# Mutating a nanobody against a group-specific protein from Bacillaceae

Our target is a group-specific protein from Bacillaceae: MKKFTQLALTGAIVLGGLGMGAVADLPMVPGGQIQKAAAASAYGVSVNTTKANWTNSEGVHVMFKNDNSYEVKLVGQLQYLENGSWVNKGQSYEPYALPKEYFGYSLNPIGTDGTYRYRTAVYKVDSRAETFQGYVYTSNFYVK

Our starting nanobody, numbered sequentially along the chain: EVQLVESGGGLVQAGGSLRLSCVASGITISNDNMAWYRQPPGNERDWVATIFLDITEYADSVKGRFTVSRDNAKNTLYLQMNSLEPEDTATYYCWDYQAKIWGQGTLVTVSS

Predicted starting complex, target first:
């Protein structure tokens, strides 16, 4: 998203609900469960990596689609699976996406082997505020 | 200094074609995530097309008529616009998501 549209902040951001959006978690292989960008899709936003397997020296490519008729702010956080729990690893990125926009973003090379996901906090943007809607997650991806 | 410079705009009749260019200097764009946007007169910018590696995506209003491409040897992003309609009238901008820079824009006017 373009920086000049990021100045739409007008008020306090209200975090609603617990971080588990109704559906945003389970891209799965065909024949089993949901294997789709829609499992990585909630609040009108889809997110996924361009492939599941990455080397530790390449940047990870994440694709976003804003299917809403309104602008969103997307706050991304790389997470690493450590001992059964997800922990934050790396910095957040805060792009904006126009209605219907589809774009990609390259993370820096991760450098550490493991299982990862990219969590995205979705905010609806209007003239008054950026209002938290919930989280969407990529499918798990693997670095080695 | 990093720059993106759009060119190729102009006046064209409906049904016609134009090819826009976005020449990059100070950076190499060959693997960058880049987009074309447009701003119709008196309106906000709209997303038109994205190119990332070998992935291309288009706004529904231009799908099938517009093609985004890249020539790495010329460090140039292109937008081929066919079957132009008056609704395509706008200033067209290129954007590099990695460098976070805009071009200055090139005006396309489509007459009926």

Every structure and binding effect we discuss is a computed prediction rather than a measurement.

## Round 1: Leu53Ile and Tyr97Phe

We begin with Leu53Ile and Tyr97Phe. The binder's Leu53, in CDR2, touches target His61, while its Tyr97, in CDR3, hydrogen-bonds to Glu101 and rests against Phe103.

Swapped into the starting design, this pair is predicted to impair binding severely. No reliable bound structure emerges. Losing the tyrosine hydroxyl may matter, but we cannot separate the mutations here.

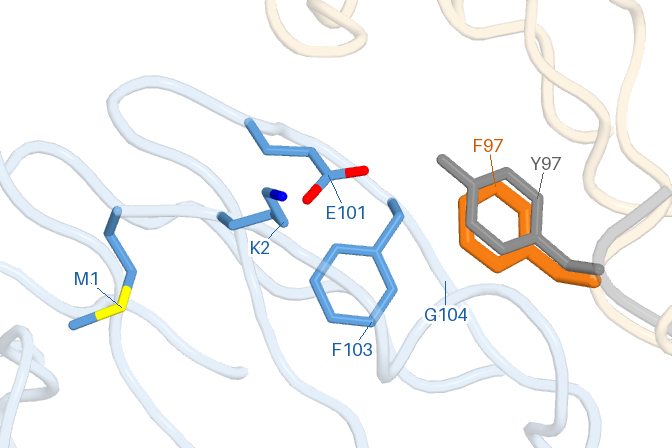
Tyr97Phe near target Glu101 and Phe103, with the old side chain gray, the new one orange and the target blue. Dashes in these pictures mark polar contacts in a single prediction; the description keeps to bonds found in a majority of the models.

## Round 2: Asn33Lys

Still on the starting design, we try Asn33Lys. The CDR1 asparagine touches target Gly104 and hydrogen-bonds to its backbone.

The prediction for lysine is strongly unfavorable. The model cannot place this binder with confidence. Perhaps a long, charged side chain finds no room so near the target's strand.

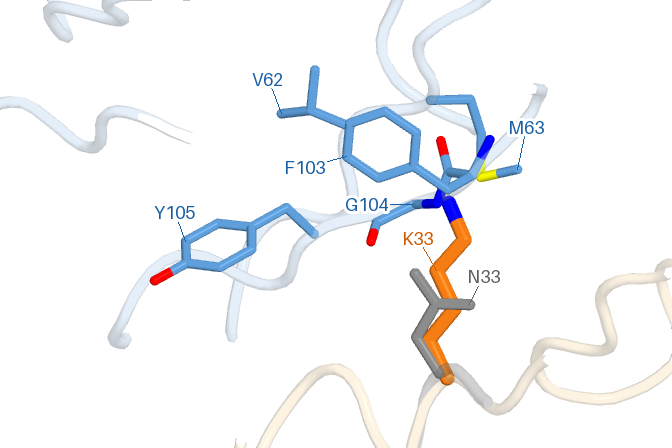
Asn33Lys laid onto the earlier design's pose, near target Phe103, Gly104 and Tyr105.

## Round 3: Glu57Lys

Glu57Lys reverses a charge in CDR2, where the glutamate lies against target Tyr102.

This mutation seems to enhance predicted affinity greatly, and it becomes the running best. Lysine still touches Tyr102, the binder repositions, and framework Trp95 reaches target Gln6. A positive charge can suit an aromatic ring, although the contacts alone do not explain so large a gain.

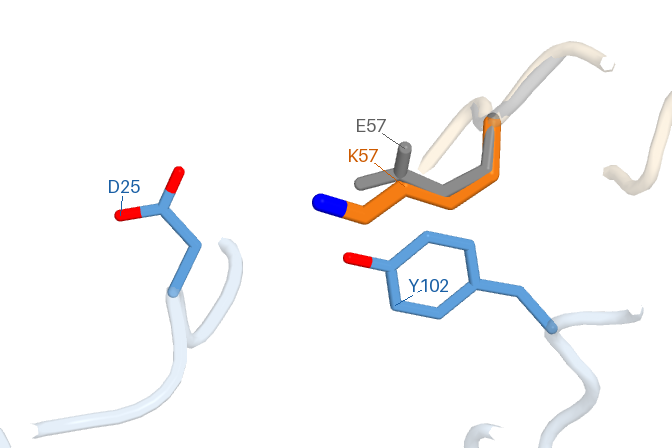
Glu57Lys with target Asp25 and Tyr102, the old binder laid onto the new pose.

## Round 4: Phe52Leu

Next comes Phe52Leu in CDR2. The phenylalanine spans target His61, Met63, Gly104 and Tyr105.

Placed in the running best, the change weakens predicted binding, so Phe52 stays. Leucine keeps His61 and Met63 but loses Gly104 and Tyr105. Elsewhere, the binder gains contact with target Tyr93 and loses it with Phe4 and Gln6. A broad ring probably bridges the neighboring strands better.

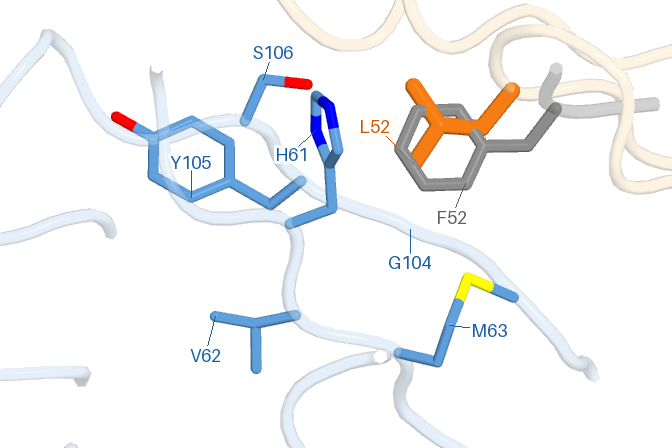
Phe52Leu among target His61, Met63, Gly104 and Tyr105.

## Round 5: Phe52Tyr and Leu53Tyr

Now we combine Phe52Tyr with Leu53Tyr. Both original residues touch target His61, and Phe52 also covers Met63, Gly104 and Tyr105.

The computed effect is highly unfavorable, and we keep neither. Tyr53 stays against His61, while Tyr52 adds hydrogen bonds to His61 and the backbone of Tyr105 and Ser106. The binder moves, possibly to accommodate the extra bulk. Notice that added hydrogen bonds need not improve a design.

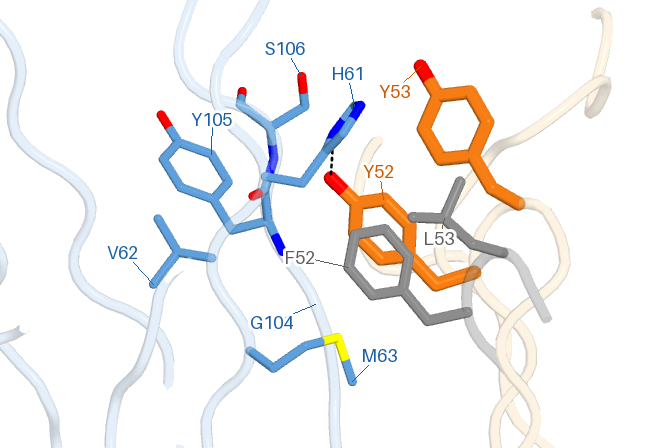
Phe52Tyr and Leu53Tyr near target His61, Met63, Tyr105 and Ser106.

## Round 6: Thr50Ser and Lys100Ala

Thr50Ser and Lys100Ala shorten side chains in CDR2 and CDR3. Thr50 touches target Tyr102 and hydrogen-bonds to its backbone; the binder's Lys100 meets target Leu7 and Ala8.

Together they appear to raise predicted affinity, and both join the running best. Ser50 preserves the backbone bond and now touches Phe103, while Ala100 only grazes Thr10. The binder's Gln98 gains contact with Tyr105 and a bond to the Ser106 backbone, though Phe52 leaves Tyr105 and Ile55 leaves Met63. Smaller residues may ease the fit, but neither mutation can claim the credit alone.

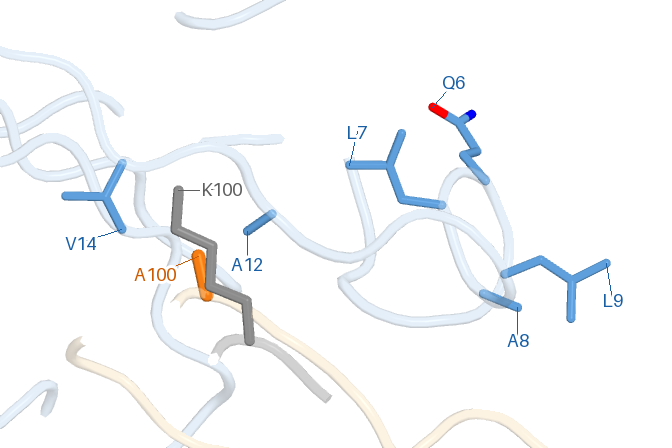
Lys100Ala near target Gln6, Leu7, Ala8 and Leu9.

## Round 7: Asn33Ser

We return to CDR1 with Asn33Ser. The asparagine now touches target Gly104 and Tyr105, and bonds to the Gly104 backbone.

Swapped in, serine boosts modelled binding, and we carry it forward. It keeps only the hydrogen bond, while the binder's Phe52 reaches Tyr105 and Ser106 and its Ile55 regains Met63. A compact polar residue likely lets its neighbors settle closer, which also fits the lysine result.

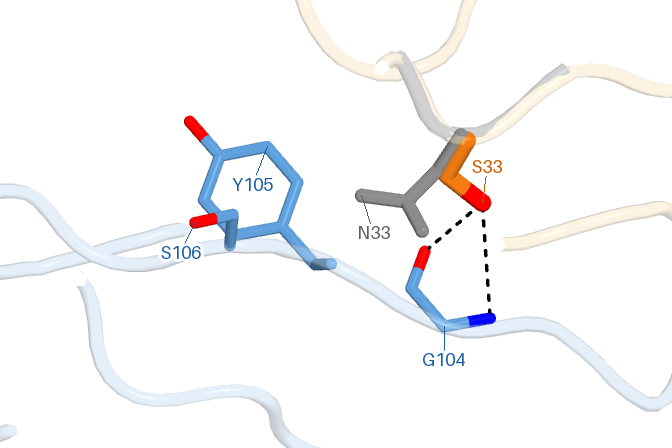
Asn33Ser beside target Gly104, Tyr105 and Ser106.

## Round 8: Tyr97Leu

Tyr97Leu replaces the CDR3 tyrosine that bonds to target Glu101 and leans on Phe103.

The predicted effect is unfavorable, so Tyr97 remains. Leucine touches Phe103 and Tyr105 but cannot bond to Glu101, and neighboring Gln98 loses its hold on target Tyr105 and Ser106. The tyrosine may help position this whole loop.

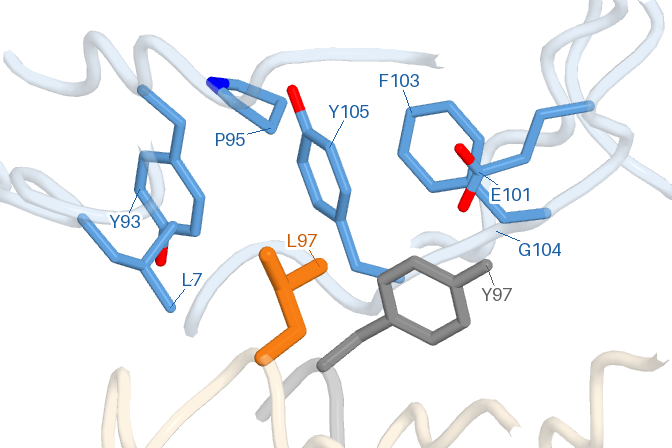
Tyr97Leu near target Glu101, Phe103 and Tyr105.

## Round 9: Leu53Val

Leu53Val shortens the CDR2 side chain that touches target His61.

It seems to leave predicted affinity about intact, and the running best keeps leucine. Valine merely brushes His61, suggesting that this contact contributes little.

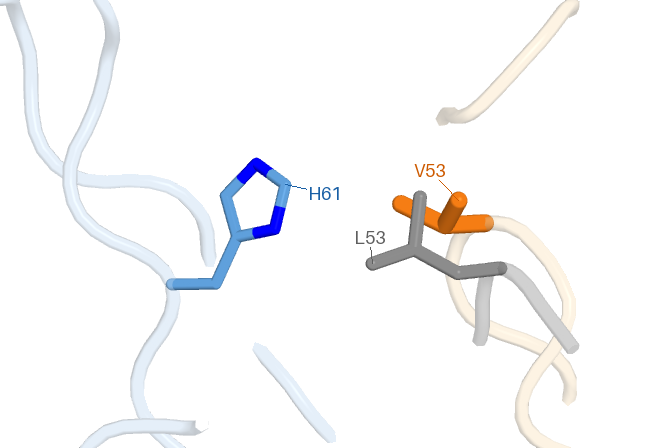
Leu53Val beside target His61.

## Round 10: Gln98Ile

With Gln98Ile, we change the CDR3 residue that lies along target Tyr105 and Ser106 and bonds to the Ser106 backbone.

Introduced into the running best, it impairs computed binding, so glutamine stays. Isoleucine gives up those contacts and only skims Tyr93. An exposed backbone probably prefers a partner whose side chain can hydrogen-bond.

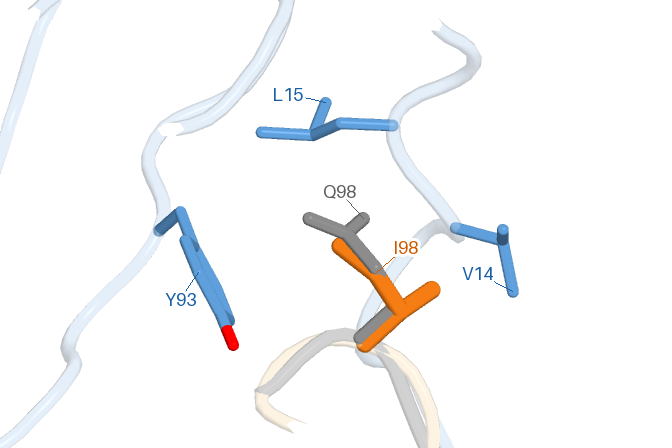
Gln98Ile near target Val14, Leu15 and Tyr93, the old binder laid onto the new pose.

## Round 11: Phe52Tyr and Tyr97Phe

Phe52Tyr with Tyr97Phe adds a hydroxyl in CDR2 and removes one in CDR3. Phe52 currently covers target His61, Gly104, Tyr105 and Ser106; Tyr97 engages Glu101 and Phe103.

The prediction is strongly unfavorable, and both are dropped. Tyr52 bonds to His61 and the Tyr105 backbone, while Phe97 retains only Phe103. The binder sits differently, and its Gln98 loses the Ser106 bond. The new bonds apparently cannot make up for those lost.

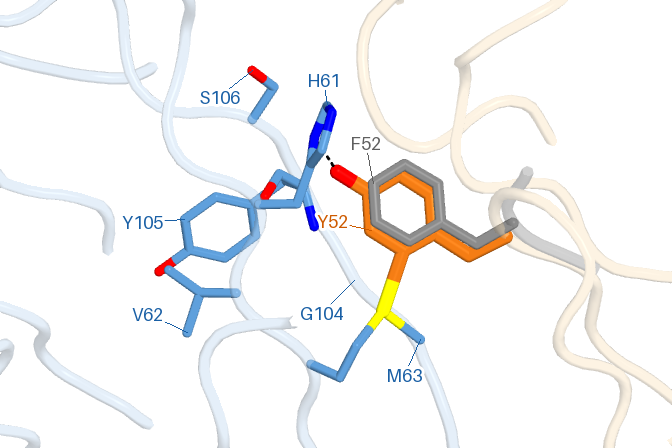
Phe52Tyr among target His61, Met63, Gly104 and Tyr105.

## Round 12: Tyr97Met

Tyr97Met puts a flexible side chain where the binder's tyrosine meets target Glu101 and Phe103.

It appears to diminish predicted affinity sharply, and we keep tyrosine. Methionine holds Phe103, but the Glu101 bond disappears, as do the contacts of the binder's Gln98 with Tyr105 and Ser106. As with leucine, nonpolar contact seems insufficient.

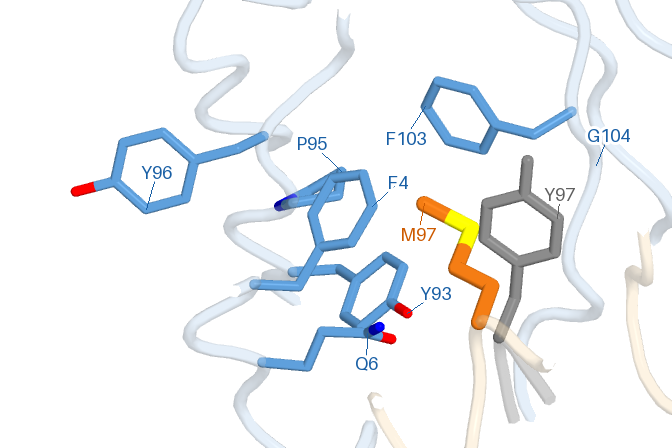
Tyr97Met near target Tyr93, Phe103 and Gly104.

## Round 13: Ser50Trp

Ser50Trp enlarges the CDR2 residue that bonds to the backbone of target Tyr102 and touches Phe103.

Swapped into the running best, it is expected to impair binding severely, so serine stays. Tryptophan spreads over Met63, Tyr102, Phe103 and Gly104, but the hydrogen bond goes and the binder is displaced. The site probably suits a small hydroxyl-bearing residue.

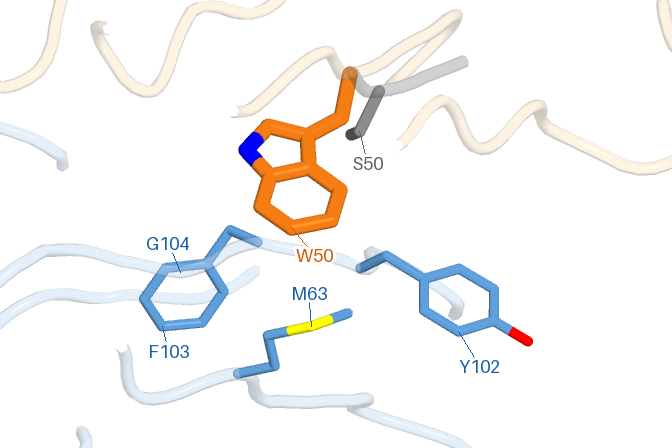
Ser50Trp against target Met63, Tyr102, Phe103 and Gly104.

## Round 14: Phe52Gly

Phe52Gly removes the binder's ring from target His61, Gly104, Tyr105 and Ser106.

The computed result is very unfavorable, and phenylalanine stays. We get no trustworthy complex to inspect. Glycine presumably leaves a gap and loosens the loop, extending the trend we saw with leucine.

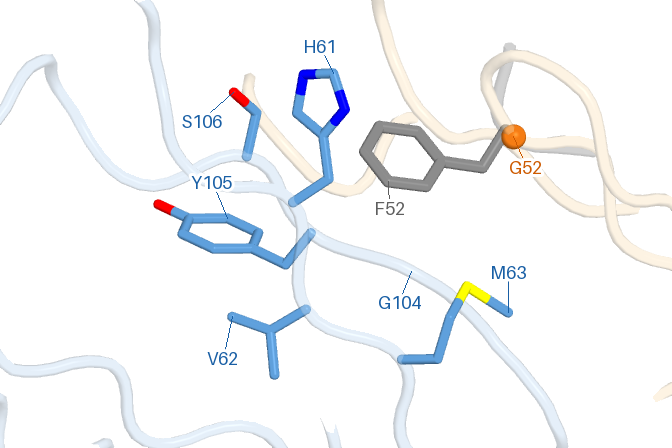
Phe52Gly laid onto the earlier design's pose, near target His61, Gly104, Tyr105 and Ser106.

## Round 15: Phe52Tyr and Tyr97Met

Here Phe52Tyr accompanies Tyr97Met. Again, Phe52 starts against target His61 and Gly104 through Ser106, and Tyr97 against Glu101 and Phe103.

The pair seems to lower predicted affinity greatly and is set aside. Tyr52 bonds to His61 and the backbone of Tyr105 and Ser106. Met97 keeps only Phe103, and as the binder shifts, framework Tyr37 also loses Glu101. Tyr97Met was already damaging alone, so we cannot assign the loss to Phe52Tyr.

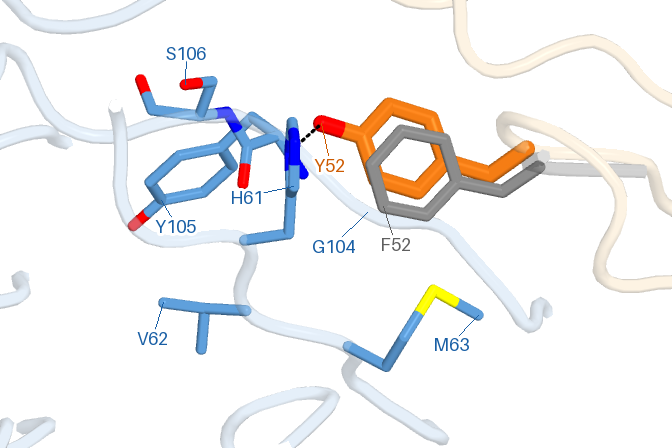
Phe52Tyr near target His61, Met63, Tyr105 and Ser106.

## Round 16: Tyr97Phe

Tyr97Phe, on its own, removes just the hydroxyl from the binder residue that bonds to target Glu101 and touches Phe103.

In the running best, this change is predicted to impair binding heavily, so tyrosine stays. The ring keeps Phe103 and reaches Gln6, yet the Glu101 bond is gone and the binder's Gln98 again releases Tyr105 and Ser106. This is our clearest sign that the hydroxyl matters.

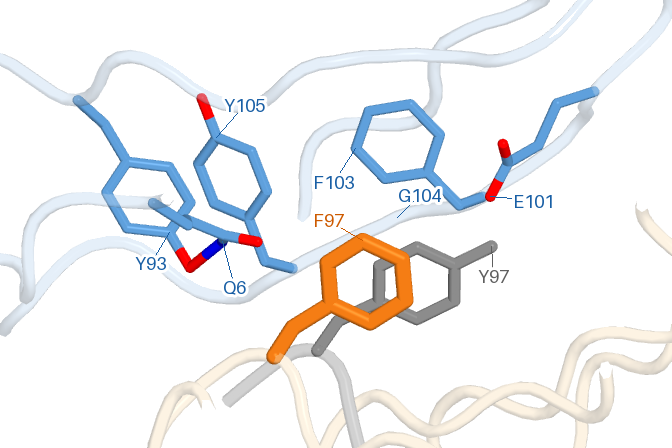
Tyr97Phe near target Gln6, Glu101 and Phe103.

## What this target wants

The best design overall comes from round 7 and carries Asn33Ser, Thr50Ser, Glu57Lys and Lys100Ala: EVQLVESGGGLVQAGGSLRLSCVASGITISNDSMAWYRQPPGNERDWVASIFLDITKYADSVKGRFTVSRDNAKNTLYLQMNSLEPEDTATYYCWDYQAAIWGQGTLVTVSS

It is predicted to bind far better than the start, with a confidently modelled interface.

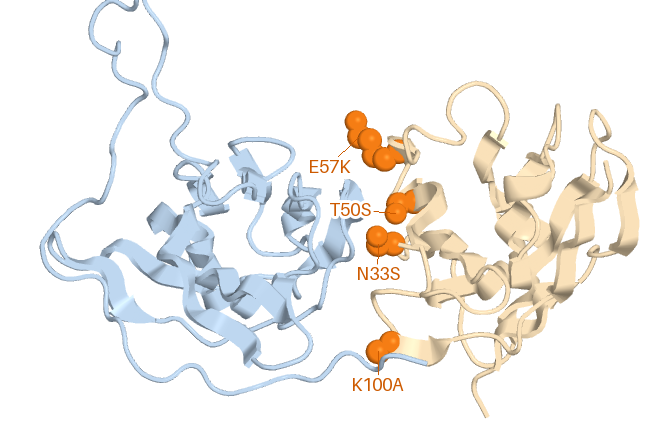
The final complex, with the target pale blue, the binder pale orange and the mutated side chains as orange spheres.

The predictions favor a binder that follows the target's strand from Lys100 to Ser106. Small serines at binder positions 33 and 50 bond to the backbone of Gly104 and Tyr102, and Gln98 to that of Ser106. Tyr97 supplies a hydroxyl for Glu101 and a ring for Phe103. Phe52 bridges target His61 and Gly104 through Ser106, while lysine is preferred over glutamate at 57, beside Tyr102. The framework's Tyr37, Trp47 and Trp102 also contribute contacts, though none was varied. Position 53 tolerates valine, and Ala100 was tested only alongside Ser50.

The predictions argue against long or bulky residues at 33 and 50, smaller ones at 52, isoleucine at 98, and any loss of the hydroxyl at 97. Tyrosine at 52 fared poorly in every combination, but was never tried alone.